Changing a minibinder against a DsbD N-terminal domain protein

The target is the thiol:disulfide interchange protein DsbD N-terminal domain-containing protein from Aureispira.

Target sequence: MKYLFSILFVTFTTLSFAQTNNVVSWTFESKKTAPNEYTVVMKATVSNGWYIYSQYLESDDGPVPTQIVLEENEGIVLEGKATEEGTKIAGFDDMFGMNITKYKKQLVITQKVKAKKLEKFKGYITFMSCNDNQCLPPSDVPFEITLK

Starting binder sequence: ENWYIREMKYHLREYYKERGIPITDEQVDALVQALVDGDEALVKALLKTEPLNKLSKPFLKWLRAQTAMMKKDEAQ

The predicted pose of the binder on its target:
């Protein structure tokens, strides 16, 4: 079989372009909190001098907000809004000329989920990172968590 | 060429390259120039054409942020 070169393509896919944003890294985990109930925790670690933006911005005219984009799954029901914790900066932002909620160092997003055991919580996070001088293009970071 | 304009064009090409969607230099240049010019009627018209109609809302917002920052820097 001539597909030893296919193995080399598998190694190419491990270079995942979801890692091309070098200033923000994400980790994903879940914890069972009750029968058919889980808490999903999505943590951003943000490099010094950089910011990412709240999911909940007051204006559409500002930066790209952090957004959880879920793959369709009838077995997953979100309960309430995702909460945000971290090193928050809220107020007038000179770069965008408006009031902005952003985070430096860390943003922890917590989402309650109803699902049966072993359901897959899958999708991607879209976010934009800026420092005082520039903004990088939005990045998508995929996630797939088996709820256990 | 202005640094912001170069960055907008470069990343717009990369956006389509990563998605495997062909785009011409002329299409990239047209959208970026329309955004820089503030020609919103032309921007809307371009965004209805292939492949610019496939541009994500987040990426378009980033392009608009780039133009806003460019103009802010020029005013200082």
């Amino acid at each position: 079989m001539k597909y030893l070169f296919s193995i080399l393509f598998v190694t190419f896919t491990t270079l995942s372009f979801a890692q091309t944003n070098n200033v923000v890294s994400w980790t994903f985990e879940s914890k069972k909190t009750a029968p058919n109930e889980y808490t999903v925790v999505m943590k951003a670690t943000v490099s010094n001098g950089w910011y990412i933006y709240s999911q909940y911005l007051e204006s559409d005219d500002g930066p790209v907000p952090t957004q959880i984009v879920l793959e369709e799954n009838e077995g997953i029901v979100l309960e309430g809004k995702a909460t945000e914790e971290g090193t928050k900066i809220a107020g007038f932002d000179d770069m965008f000329g408006m009031n902005i909620t952003k985070y430096k160092k860390q943003l922890v997003i917590t989402q309650k989920v109803k699902a049966k055991k072993l359901e897959k919580f899958k999708g991607y996070i879209t976010f934009m990172s800026c420092n005082d001088n520039q903004c990088l293009p939005p990045s998508d970071v995929p996630f797939e968590i088996t709820l256990k | 060429e202005n640094w912001y304009i170069r960055e907008m064009k470069y990343h717009l090409r990369e956006y389509y390259k990563e998605r495997g969607i062909p785009i011409t230099d002329e299409q990239v240049d047209a959208l970026v120039q329309a955004l820089v010019d503030g020609d919103e009627a032309l921007v809307k018209a371009l965004l209805k054409t292939e492949p610019l109609n496939k541009l994500s809302k987040p990426f378009l917002k980033w392009l608009r942020a780039q133009t806003a920052m460019m103009k802010k820097d020029e005013a200082q």

Every structure and binding change here comes from a prediction model's assessment of the interface, not from measurement.

We begin with Met69His, in the binder's fourth helix, and predicted binding is far stronger. Methionine lies against the target's Met95 and Cys135. Histidine keeps Met95, trades Cys135 for Asn133 and Gln134, and hydrogen-bonds to the Asn133 backbone. Nearby, binder Gln66 gains a hydrogen bond to the backbone of target Cys135, and binder Ala68 meets target Met95, so the benefit may be spread along the helix. We carry His69 forward.

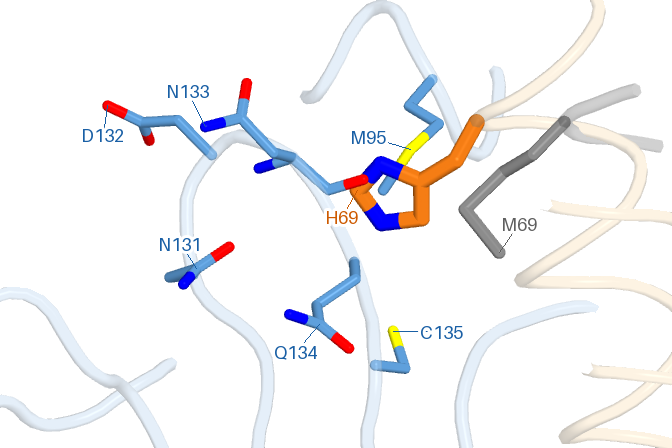
Met69His, with the old side chain gray, the new one orange, and target residues including Met95, Asn133 and Gln134 blue. Dashes in these pictures mark polar contacts in a single prediction; some don't hold up in repeat predictions, and the text doesn't count them.

Over in the first helix, His11Asn ranks about the same as the best design so far. Histidine touches target Gln19 and Pro137, while the smaller asparagine reaches only Pro137. The Gln19 contact seems to matter little, and His11 stays.

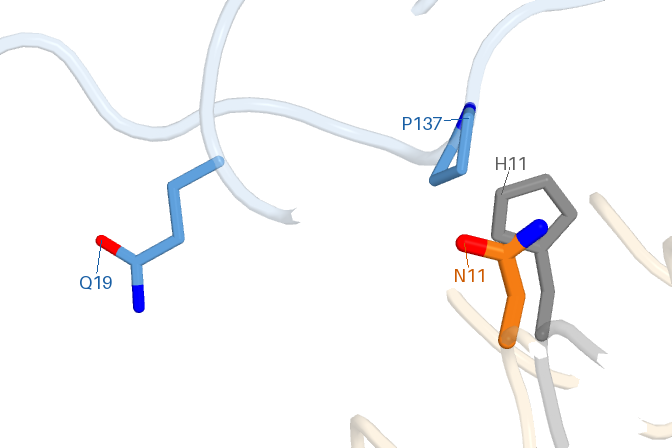
His11Asn beside target Gln19 and Pro137.

Back in the fourth helix we try Trp62Tyr, and computed binding goes up. Tryptophan covers target Met128 and the stretch from Cys135 to Pro138, with hydrogen bonds to the Cys135 and Leu136 backbone. Tyrosine still covers that stretch, but in this model gives up Met128 and those bonds, while binder Gln66 gains contact with target Gln134. Perhaps a smaller ring lets its neighbors settle closer. We keep Tyr62.

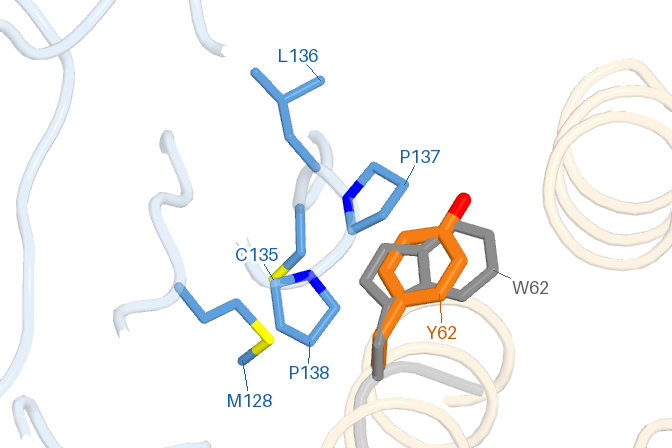
Trp62Tyr with target Met128 and Cys135 through Pro138.

The next trial, Pro58Glu + Ala68Leu, gives higher predicted affinity. Glutamate retains proline's contacts with target Val64 and Pro138 and adds a hydrogen bond to target Gln67. Further along the helix, leucine extends alanine's contact with target Met95 to Phe96, a natural match for a greasy side chain. Either change could be responsible, and both go forward.

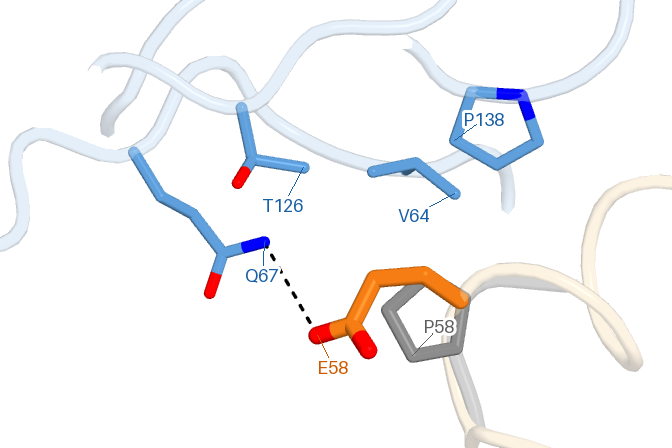
Pro58Glu among target Val64, Gln67, Thr126 and Pro138.

With Glu58Pro + His69Phe, computed binding hardly moves. Proline gives up the hydrogen bond to target Gln67. Phenylalanine loses the one to target Asn133 but spreads onto Asp132 and Cys135, while binder Ala65 leaves Cys135. Broader packing may offset the lost bonds, though we cannot separate the effects. Neither change is kept.

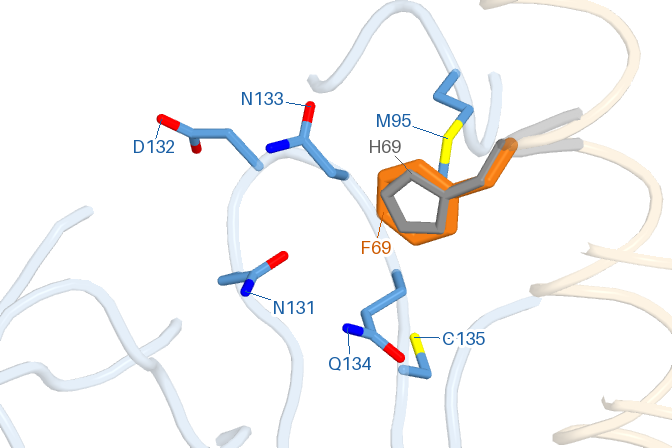
His69Phe with target Met95 and Asn131 through Cys135.

Glu58Leu + Leu68Arg is disfavored by the calculation. Leucine at 58 stays on target Val64 and picks up Thr126, but loses Pro138 and the bond to Gln67. Arginine still reaches target Met95 and Phe96, yet brings a charge to a nonpolar patch. The cost could lie at either position, and we drop both changes.

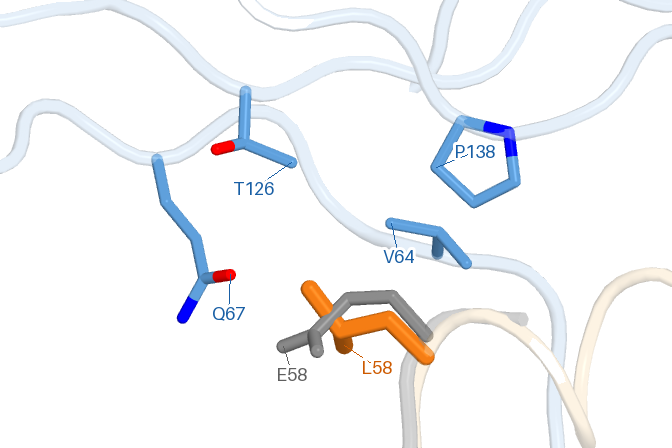
Glu58Leu among target Val64, Gln67, Thr126 and Pro138.

Now His69Met restores the original residue, and predicted affinity is essentially unchanged. Methionine loses the hydrogen bond to target Asn133 but keeps histidine's packing partners and adds Asp132, whose backbone also bonds to binder Lys72. Given the large gain in the first trial, the value of histidine apparently depends on its surroundings, and its hydrogen bond is dispensable here. His69 remains.

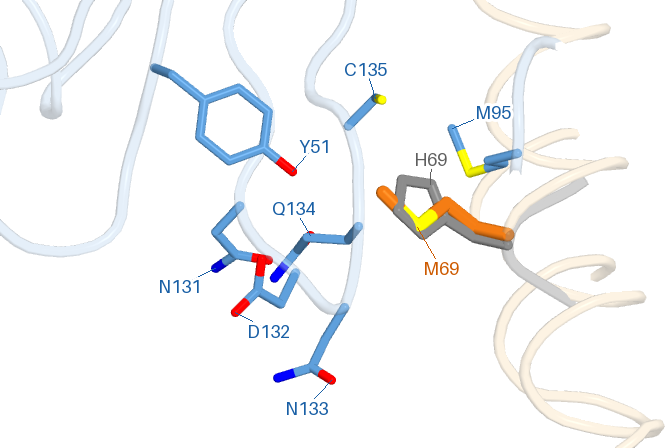
His69Met near target Tyr51, Met95 and Asn131 through Cys135.

Tyr62Phe ranks level with the best design so far. Both rings rest on target Cys135 through Pro138, and on Met128, which tyrosine also reaches in the current design. The hydroxyl therefore seems to contribute little. We stay with tyrosine.

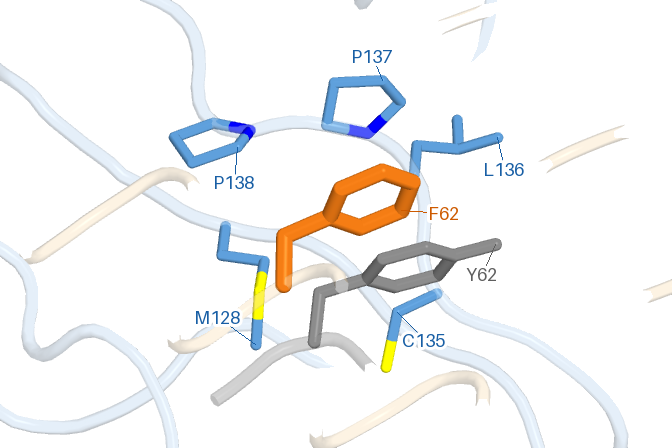
Tyr62Phe with target Met128 and Cys135 through Pro138.

One turn along the helix, Gln66His makes predicted binding weaker. Glutamine lies against target Gln134 and Cys135 and hydrogen-bonds to the Cys135 backbone, whereas histidine only grazes them. The flexible amide probably reaches that backbone in a way the stiffer ring cannot, and Gln66 is retained.

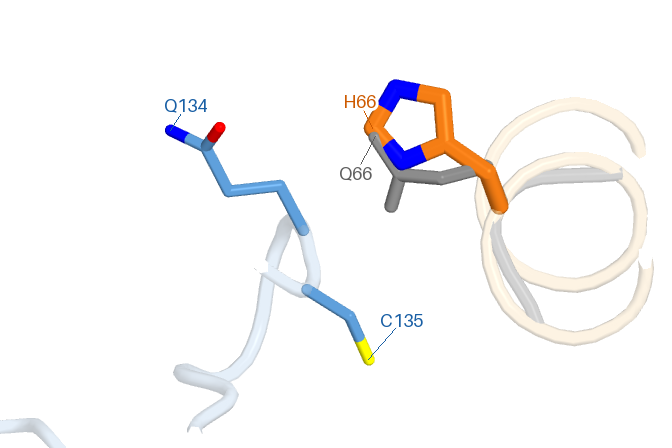
Gln66His beside target Gln134 and Cys135.

When we try Glu58Asn + Ala65Leu, computed binding goes down. Asparagine preserves glutamate's contacts, including the bond to target Gln67. Alanine at 65 sits against target Phe96 and Cys135, and leucine adds Pro63 and Met128. However, binder Lys61 loses its packing against target Asp60, and binder Leu68 comes off target Phe96. Extra bulk may be wedging the helix away, although this trial does not isolate it. Both changes are set aside.

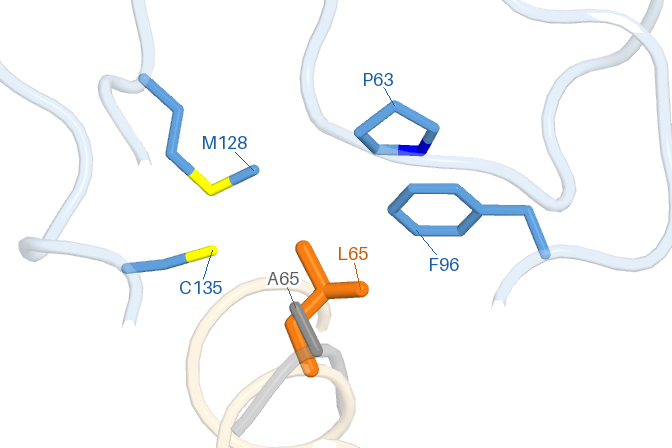
Ala65Leu among target Pro63, Phe96, Met128 and Cys135.

Glu58Asp makes no real difference to predicted affinity. The shorter acid still touches target Val64 and Pro138 and still bonds to Gln67, which suggests some freedom in side-chain length. Glu58 stays.

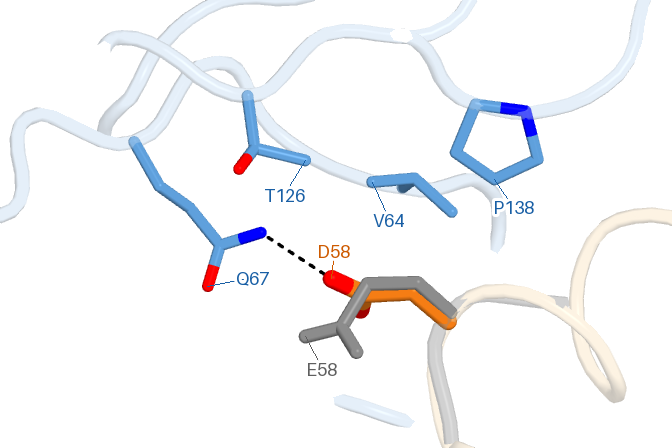
Glu58Asp among target Val64, Gln67, Thr126 and Pro138.

The pair Lys61Leu + Leu68Phe ranks worse. Lysine forms a salt bridge with target Asp60 and a hydrogen bond to its backbone. Leucine can make neither and keeps only target Val64, though binder Lys57 now touches Asp60. At 68, phenylalanine holds target Met95 but loses Phe96. Either loss is a plausible cause, and we keep neither change.

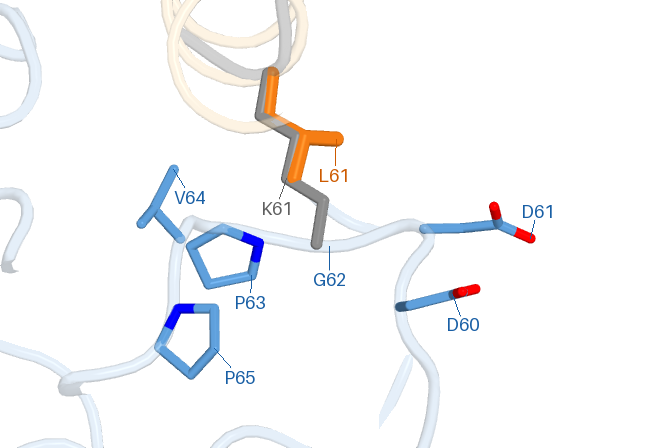
Lys61Leu beside target Asp60 through Pro65.

For Phe59Tyr, also in the fourth helix, computed binding holds about steady. Phenylalanine only brushes target Pro137 and Pro138, and tyrosine makes fuller contact with them. That closer approach brings no clear benefit, so Phe59 remains.

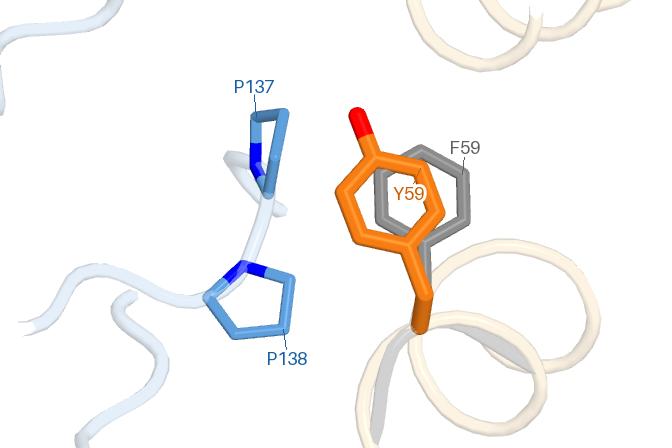
Phe59Tyr near target Pro137 and Pro138, with the old binder laid onto the new pose.

With Tyr62Ser, predicted affinity is far lower. Serine retains only target Pro138, losing the ring's contacts with Met128, Cys135, Leu136 and Pro137. Binder Lys61 also shifts, giving up packing against target Asp60 and bonding to the backbone of target Pro63. A small polar group presumably leaves this largely nonpolar surface uncovered. We keep the tyrosine.

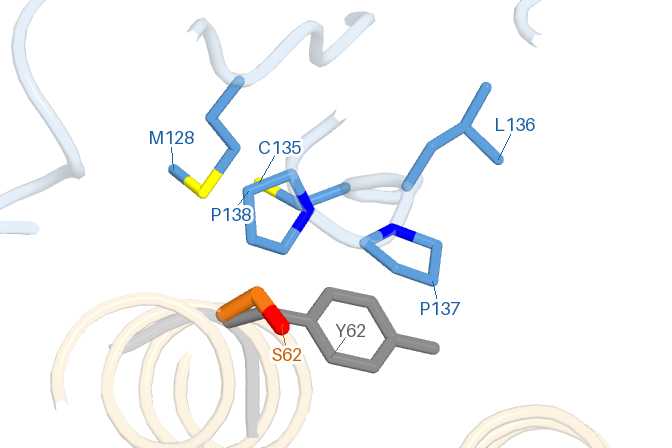
Tyr62Ser with target Met128 and Cys135 through Pro138.

At the same position, Tyr62Leu is strongly disfavored by the calculation. Leucine touches target Cys135 through Pro138 but misses Met128. Elsewhere, binder Glu58 and His69 lose their hydrogen bonds to target Gln67 and Asn133, and binder Gln66 loses its packing against target Cys135. Being hydrophobic seems insufficient, and a flat ring may help seat the whole helix. Tyr62 stays.

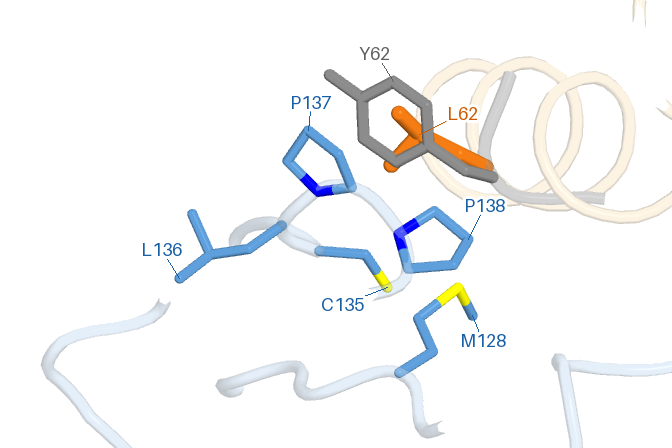
Tyr62Leu with target Met128 and Cys135 through Pro138.

Ala65Asn + His69Ile ranks far worse. Asparagine keeps target Phe96 but exchanges Cys135 for Met128, placing a polar amide among nonpolar groups. Isoleucine keeps target Met95 and Gln134 but loses Asn133 altogether, and binder Gln66 comes away from target Gln134. Crowding at 65, shorter reach at 69, or both could explain the result. Neither change is adopted.

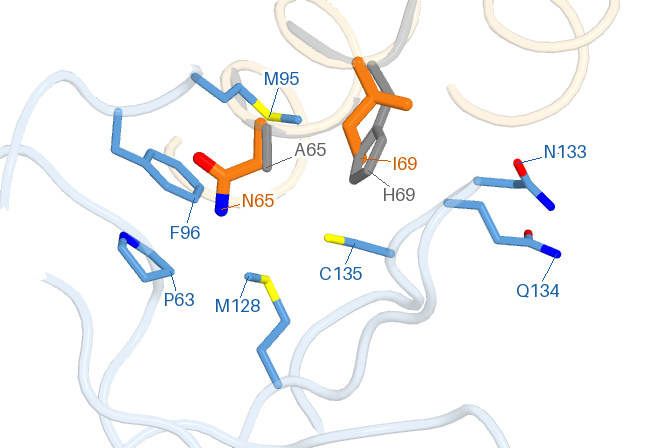
Ala65Asn + His69Ile with target residues including Met95, Phe96, Met128, Asn133 and Cys135.

Phe59Met leaves predicted binding much as it was. Phenylalanine skims target Pro137 and Pro138, and methionine skims only Pro138, as we might expect at the edge of an interface. We retain Phe59.

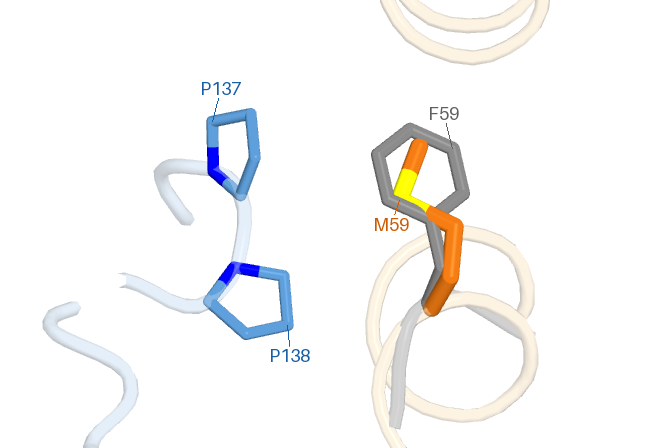
Phe59Met near target Pro137 and Pro138.

The best design overall carries Pro58Glu + Trp62Tyr + Ala68Leu + Met69His. It ranks far better than the starting design, and its interface is predicted with confidence.

Its sequence is: ENWYIREMKYHLREYYKERGIPITDEQVDALVQALVDGDEALVKALLKTEPLNKLSKEFLKYLRAQTLHMKKDEAQ

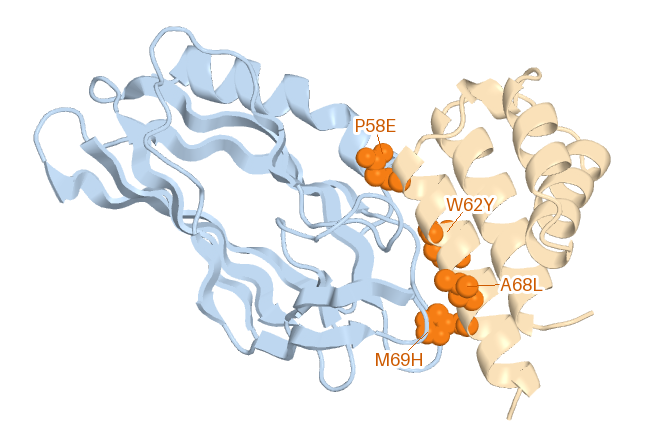
The final complex, with the target pale blue, the binder pale orange, and side chains that differ from the start as orange spheres.

So what does this target want? The predictions favor an interface carried by the binder's fourth helix, with Trp3, Tyr4 and His11 adding contacts from the first. At its center they favor tyrosine or phenylalanine at 62, covering target Met128 and Cys135 through Pro138. Around that ring, they favor glutamine at 66 for the target's Cys135 backbone. On the less certain evidence of paired changes, they also favor a small residue at 65, leucine at 68 against target Met95 and Phe96, and lysine at 61, which joins binder Lys57 in pairing with target Asp60.

There is more latitude elsewhere. Position 58 accepts either acid facing target Gln67, and 11 and 59 tolerate the substitutions tried. In the final setting, 69 accepts histidine or methionine, both spanning target Met95 to Asn133. The predictions argue most clearly against serine or leucine at 62, and also against tryptophan there and histidine at 66. More tentatively, they suggest avoiding bulk at 65, leucine at 58 or 61, arginine or phenylalanine at 68, and isoleucine at 69.